# Fitting a minibinder to ribosome-binding factor A

A leucine on a strand of ribosome-binding factor A, from the Patescibacteria group, lay at the center of the site covered by an 88-residue helical minibinder. All structures and changes in binding described here came from computation, not experiment.

Target sequence: MNYRPLRVANLIRDELSQLILRGMEFSGALVTVTEVVVDKKLEGAAVKVSILPSGKALDALRALKNNEKRLQRELGRKLNIRPMPKIHFELDRGPEKAAGVEKLLLGG

Starting binder: SKESEKYTKEAKEIVKKKGFSDKLRQIVKALLFFVKGPEEEKEEVIKRFKEQVKYASYDELLKLRDLSKEYGAKEFVKVIEEEMKKKQ

A model of the two together, with the target as the first chain:
Amino acid sequence: MNYRPLRVANLIRDELSQLILRGMEFSGALVTVTEVVVDKKLEGAAVKVSILPSGKALDALRALKNNEKRLQRELGRKLNIRPMPKIHFELDRGPEKAAGVEKLLLGG
Amino acid sequence: SKESEKYTKEAKEIVKKKGFSDKLRQIVKALLFFVKGPEEEKEEVIKRFKEQVKYASYDELLKLRDLSKEYGAKEFVKVIEEEMKKKQ
């Protein structure tokens, strides 16, 4: 095992930030990747984003989610990590959580 | 808001007019948010700008500094100059 979740998270954060900066447009919004969390099995990567103004947050998040497969593919090509964690975008709203799923995962 | 949507169009025109790479479009948009947007958002815009300039090359930072000076955005100039020191 040559990949740690924290090292992979840093690689994803840096490359994904550049891909978003170069390859996406968010009409009327500023979008920043603030954190990437990769699970221990390297199966998923939660990508937290901050969006300004707040009134544009849902539109910008939808645009990011609509592009997850494309960004996943570009990310995998540039990082050449196997397996490449699947990315999913979520808003950075501090400790706000999806109560049911996160409680089950934390309890395991 | 409709006002922030104008910044997206304006940033595209500035990038085209100045011959900047399209990569700089979103960073130029942050400058427009700072200069023309509401005062209460300026601190948050600066925070986002600081993250974006980490991914700009030294040559791109020089271009952004010149543009920021044209707009009188002294705080942006300071942020850019700090990042330039890290990349030397």

That leucine, target L30, touched binder K29, A30, F33, V45 and R48. Binder helix 1 lay along the target loop around G28, helix 2 reached target L21 and E25, and helix 3 ran across the target's strands to its helix.

## The flanking helices

The first step was E44->Q, and the predicted call was far worse. Binder E44, in helix 3, had only grazed target L52, yet the variant could not be placed reliably on the target. So slight a contact did not explain the loss.

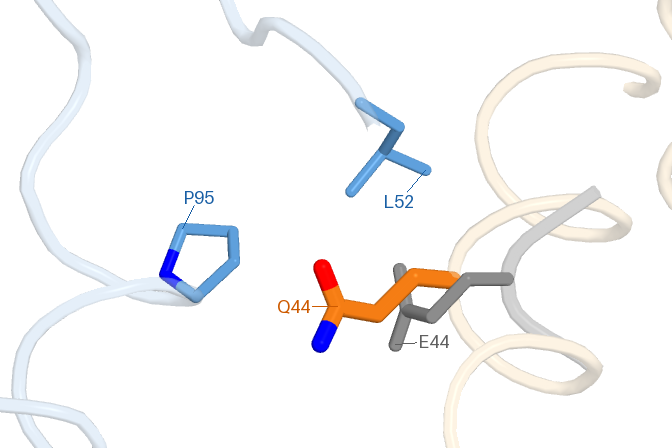
E44->Q, with the old side chain in gray, the new one in orange and target L52 and P95 in blue. Here and below, any dashes link polar atoms that lie close in one sampled model; some don't hold up in repeat predictions, and the text doesn't count them.

With E5->Y included, the binder was expected to fall far short of the starting design. In helix 1, E5 had formed a salt bridge with target K56, and the tyrosine variant had no dependable binding mode. A neutral ring cannot supply that charge pairing, which may have been the cause.

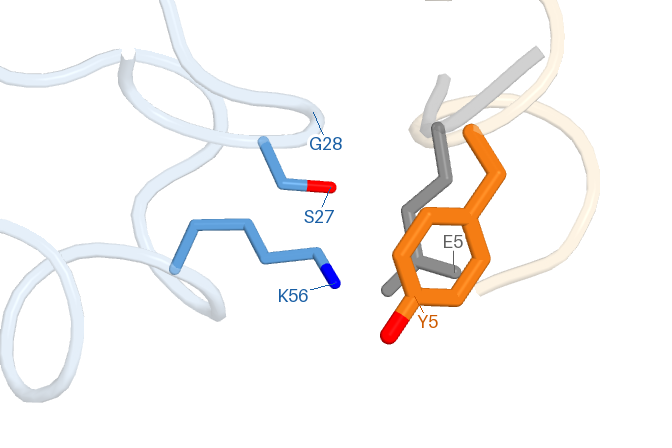
E5->Y beside target S27, G28 and K56.

The binder bearing R48->E performed like the starting design in the prediction. In helix 3, arginine had rested against target L30 and L52 and hydrogen-bonded to target S50. Glutamate kept those partners and added a hydrogen bond to target T32, but binder R25 and I27 lost packing elsewhere, perhaps offsetting the gain. The edit was not kept.

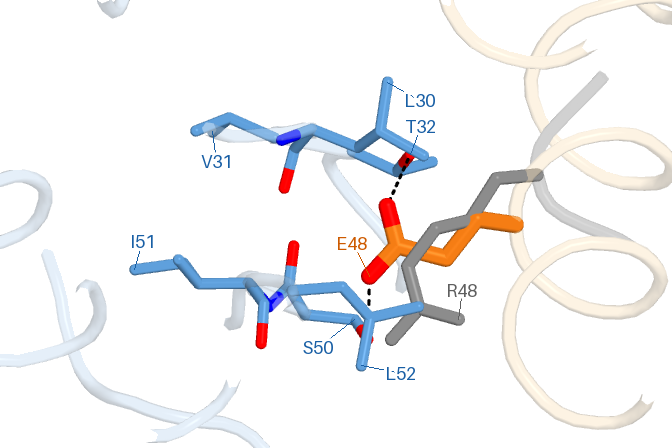
R48->E among target L30, T32, S50 and L52.

K12->I seemed to leave predicted affinity intact. The helix 1 lysine had only brushed target E25, and isoleucine made no lasting contact, so there was apparently little to lose or gain. Lysine stayed.

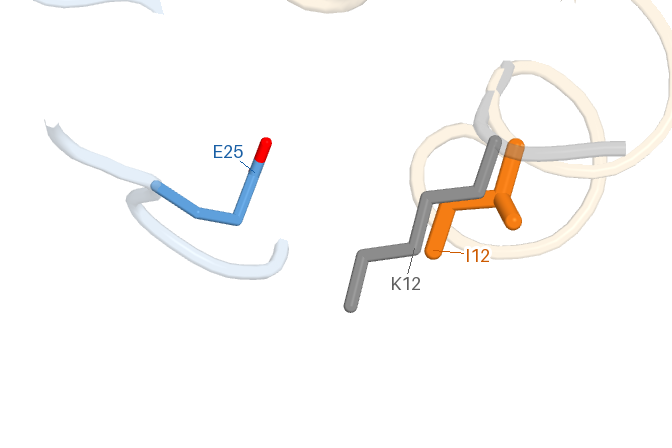
K12->I near target E25.

## Around the central leucine and the adjoining loop

The A30->I variant of the binder lost much of its predicted affinity. Binder A30, in helix 2, had sat directly against target L30, and with isoleucine no convincing complex emerged. A larger hydrophobic side chain helps only where there is space to fill, and this spot probably had room for little more than a methyl group.

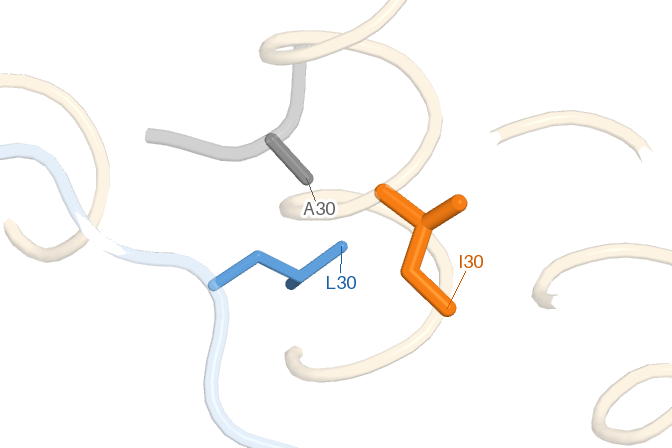
A30->I against target L30.

The next edit modeled was R25->A, and it appeared to impair binding severely. From helix 2, R25 had lain against target E25 and formed a salt bridge with it. Alanine offered neither the reach nor the charge, and the binder's placement became uncertain.

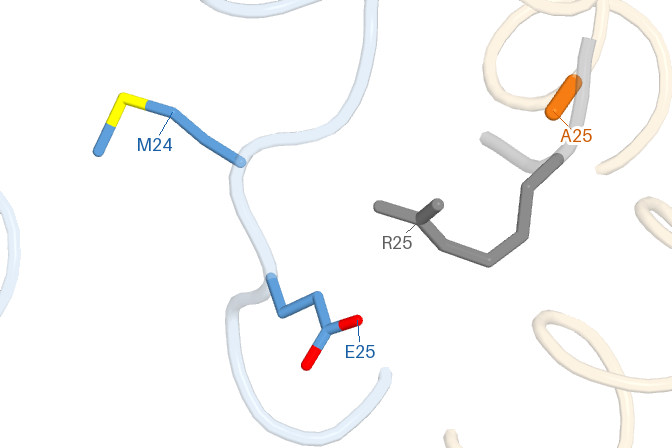
R25->A beside target M24 and E25.

For R25->K, the computed call was also far worse. Lysine preserved the positive charge that had paired with target E25, but again no reliable complex formed. Together, the two edits suggested that charge alone was insufficient, and that arginine's length or its broad hydrogen-bonding guanidinium group mattered.

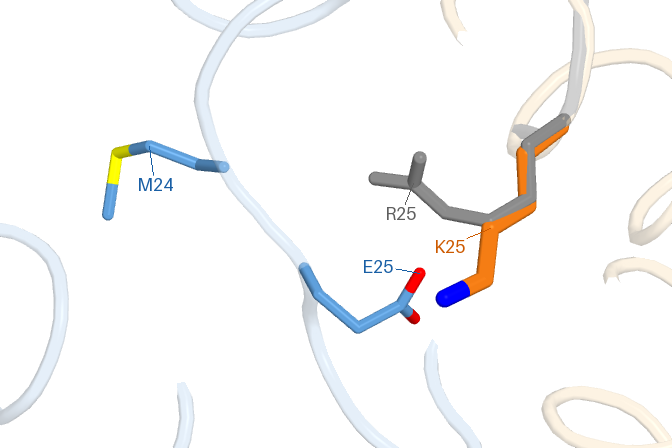
R25->K laid onto the earlier design's pose, with target M24 and E25.

With S1->T in place, the binder was predicted to track the starting design closely. Both serine and threonine at the binder's N-terminus merely skimmed target K56. The extra methyl group found no evident use and was not retained.

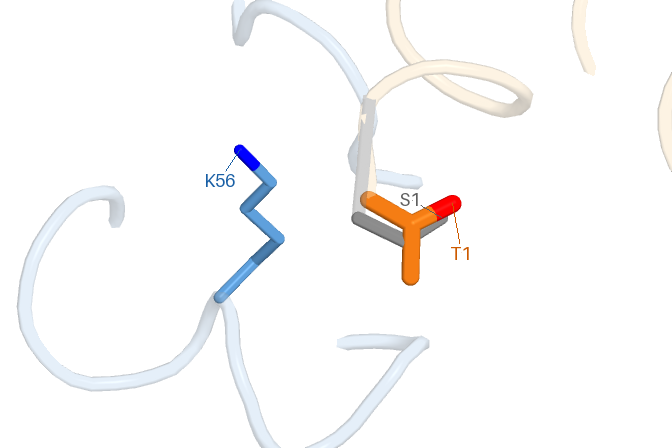
S1->T near target K56.

The binder bearing Q26->H was predicted to underperform the starting design by a wide margin. In helix 2, Q26 had hydrogen-bonded to the backbone of target I20, L21 and M24 while leaning on target L21 and F26. The histidine variant had no trustworthy placement, plausibly because its rigid ring could not reproduce the bonds made by a flexible amide.

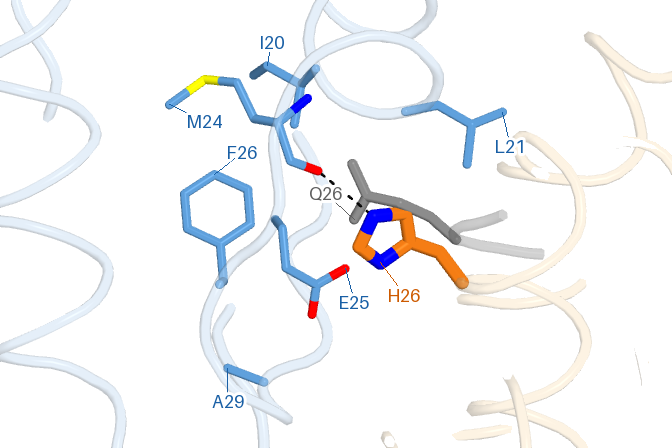
Q26->H among target I20, L21, M24 and F26.

## The strand face and the binder's periphery

R48->Q seemed to enhance predicted affinity greatly, and this variant became the best design so far. Glutamine gave up arginine's packing against target L52, kept the hydrogen bond to target S50, and added bonds to target T32 and the S50 backbone. Binder E44 meanwhile settled against target L52, while binder R25 lost its packing against target E25.

Glutamate had also reached target T32 without any overall benefit. The advantage therefore probably lay in the neutral amide, which can donate hydrogen bonds as well as accept them and is less costly to bury than a charge.

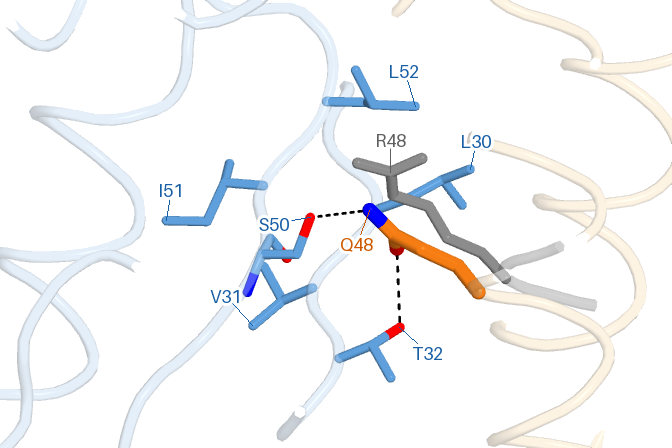
R48->Q among target L30, T32, S50 and L52.

The E44->Q variant, now built on the Q48 design, kept its predicted affinity but was not adopted. Here E44 had hydrogen-bonded to target S50 and touched target L52 and P95, of which glutamine retained only L52. Binder R25 and Q48 picked up contacts elsewhere. The same edit had been very damaging earlier, so Q48 may have made the interface more tolerant.

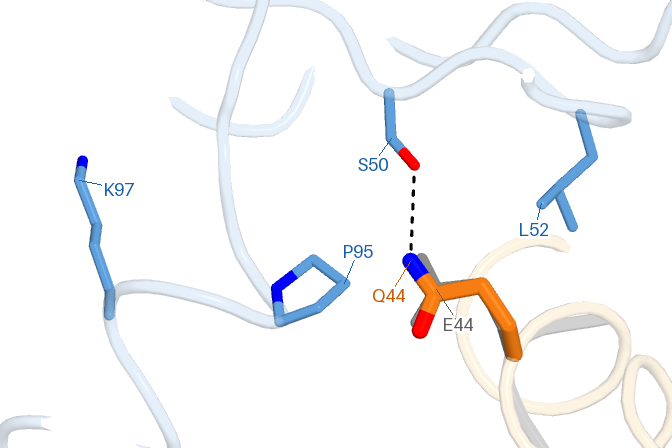
E44->Q near target S50, L52, P95 and K97.

Modeled next was E41->D, which appeared to leave binding unaffected. In helix 3, glutamate had scarcely reached target L52 and P53, whereas the shorter aspartate rested against L52. That small gain at the rim brought no clear benefit, and E41 remained.

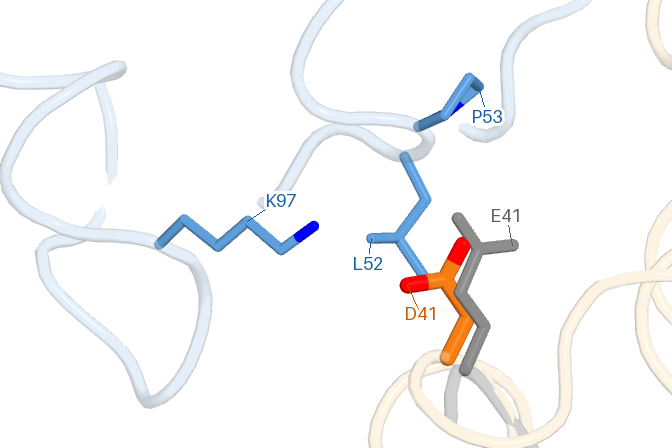
E41->D near target L52, P53 and K97.

For L62->K, the predicted call was no difference. Neither side chain at this helix 4 position held any steady contact with the target, which fitted the result, although binder F33 gained a contact with target G28. The edit was left behind.

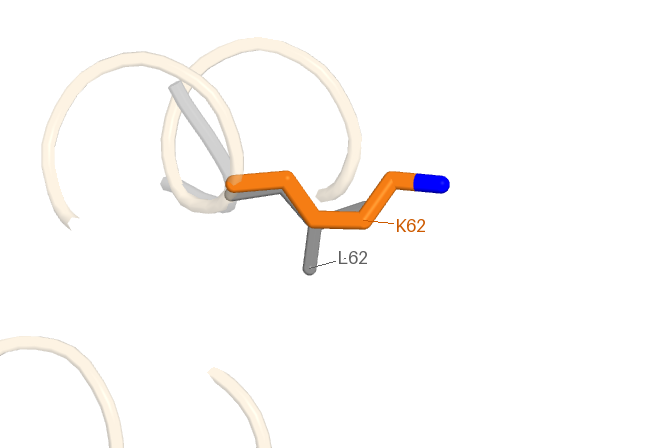
L62->K, with no target residue close enough to be drawn.

## The target helix and the aromatic contacts

With Q26->H added to the Q48 design, the binder was expected to underperform the best design so far. This time a complex could be modeled, and histidine still touched target L21 but made none of glutamine's backbone hydrogen bonds. Binder K23 and Q52 also lost packing against target R22 and L21, respectively. Histidine thus appeared to remove polar anchoring without offering a substitute.

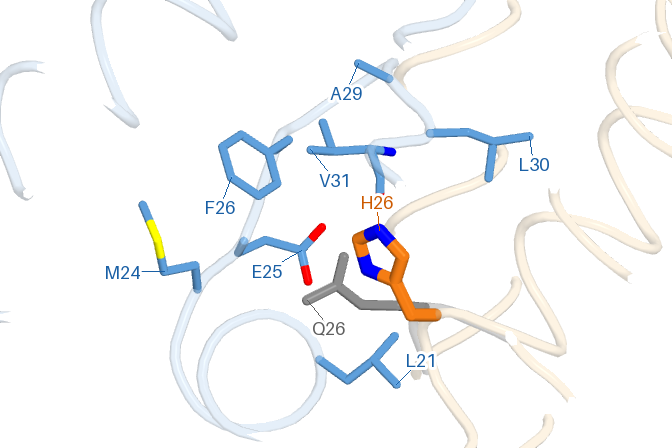
Q26->H beside target L21, M24, F26 and L30.

The binder bearing Y55->G fell far below the best design so far in predicted binding. From helix 3, Y55 had stretched across target D14, S17, Q18 and L21 and hydrogen-bonded to D14. With glycine, no credible complex remained. Losing that broad contact was the likely cause, though glycine can also destabilize a helix.

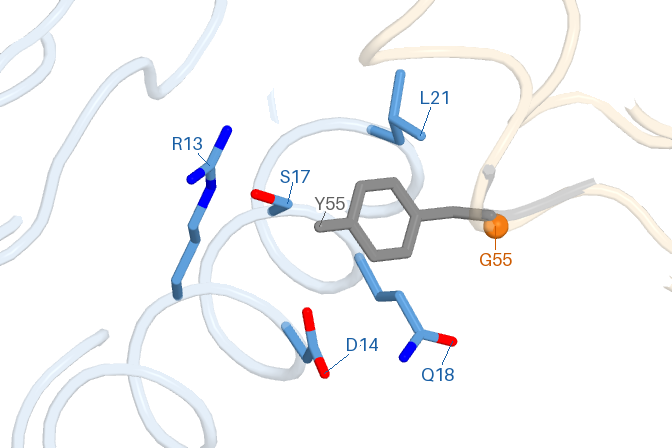
Y55->G laid onto the earlier design's pose, with target D14, S17, Q18 and L21.

F33->K seemed to diminish predicted affinity sharply. The helix 2 phenylalanine had covered target A29, L30 and P53, but lysine touched only L30, and binder Q48 lost its packing against target S50. This nonpolar patch presumably suited a flat ring better than a thin, charged chain.

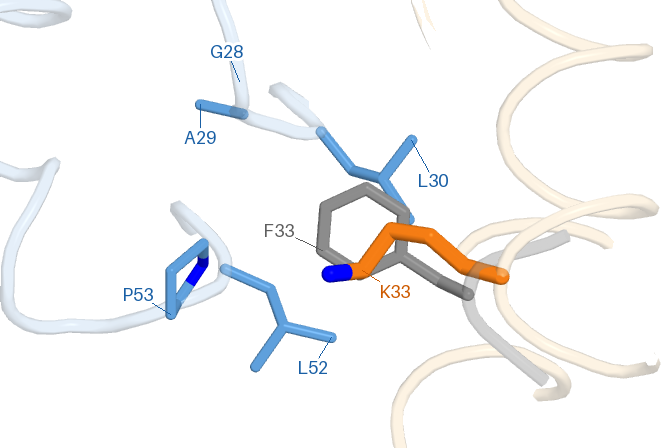
F33->K beside target A29, L30 and P53.

## The strand edge and the loop backbone

The E51->I variant gained predicted affinity and became the best design so far, carrying Q48 with it. In helix 3, glutamate had touched target T32 and formed a salt bridge with target R13. Isoleucine gave up the bridge and nestled against target T32 and T34, whose methyl groups probably suited a branched hydrophobic partner.

Binder K54 also ceased to sit near the like charge of target R13, which may have helped. The gain came despite binder Q48 and Q52 losing their packing against target L30 and L21, respectively.

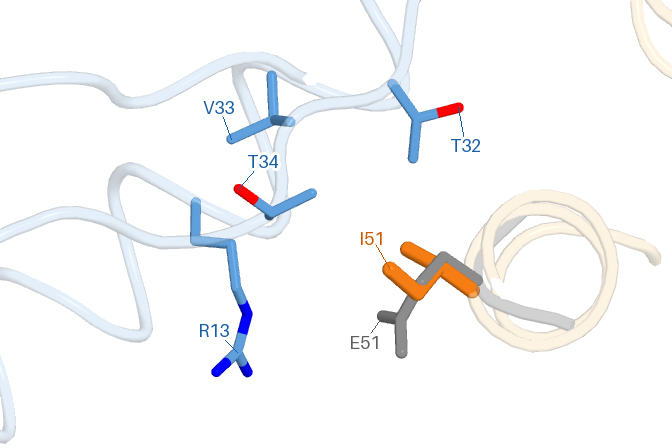
E51->I among target R13, T32, V33 and T34.

The edit modeled next, S4->K, appeared to leave binding unchanged. In helix 1, serine had hydrogen-bonded to the backbone of target G28. Lysine lost that bond but stayed against G28 and reached target P53, which binder F33 stopped touching. The exchange looked roughly even, and S4 stayed.

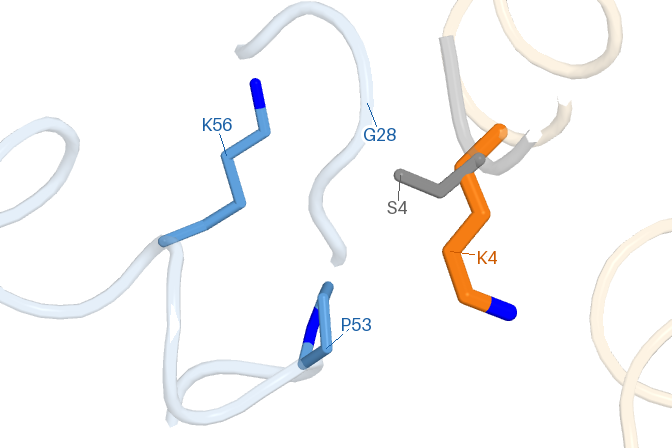
S4->K near target G28, P53 and K56.

For Q26->W, the computed call was no difference. Like histidine, tryptophan lost the bonds to the backbone of target I20, L21 and M24 while still touching L21. However, it also reached target L30 and hydrogen-bonded to the backbone of target V31, which plausibly made up for the loss. Glutamine was retained.

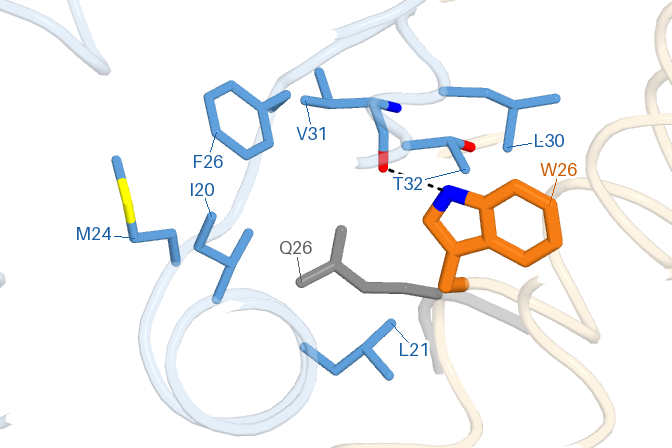
Q26->W among target I20, L21, M24, L30 and V31.

## The whole interface

The best design overall carried R48->Q/E51->I. It was predicted to bind far better than the starting design, and its interface was modeled with confidence.

Final binder: SKESEKYTKEAKEIVKKKGFSDKLRQIVKALLFFVKGPEEEKEEVIKQFKIQVKYASYDELLKLRDLSKEYGAKEFVKVIEEEMKKKQ

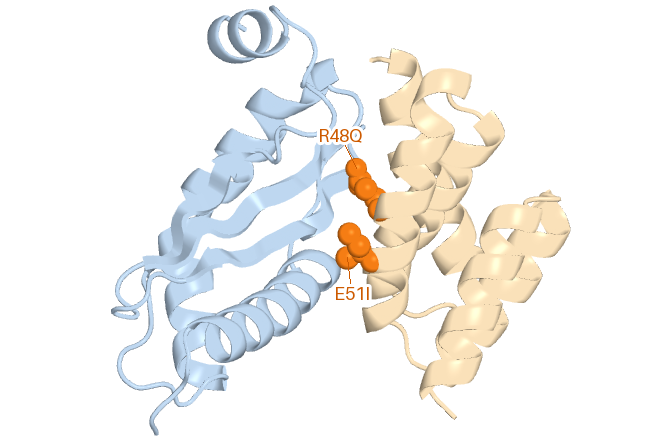
The final complex, with the target in pale blue, the binder in pale orange and the side chains of R48->Q/E51->I as orange spheres.

Against the target's strands, the predictions favored a neutral amide at binder position 48, bonding to target T32 and S50, and a branched hydrophobic residue at position 51, against target T32 and T34. Around target L30, they favored a small side chain at binder position 30 and an aromatic ring at 33. Along the target helix, they favored keeping binder Y55.

Among the polar contacts, the preferred binder residues were glutamate at 5 for target K56, arginine at 25 for target E25, and glutamine at 26 for the target backbone, with tryptophan a comparable alternative there. Binder positions 1, 4, 12, 41 and 62 tolerated the edits tried, whereas 44 did so only once Q48 was present. The predictions argued against added bulk at 30, lysine at 33, histidine at 26, glycine at 55, tyrosine at 5, and replacing R25 even with the similarly charged lysine.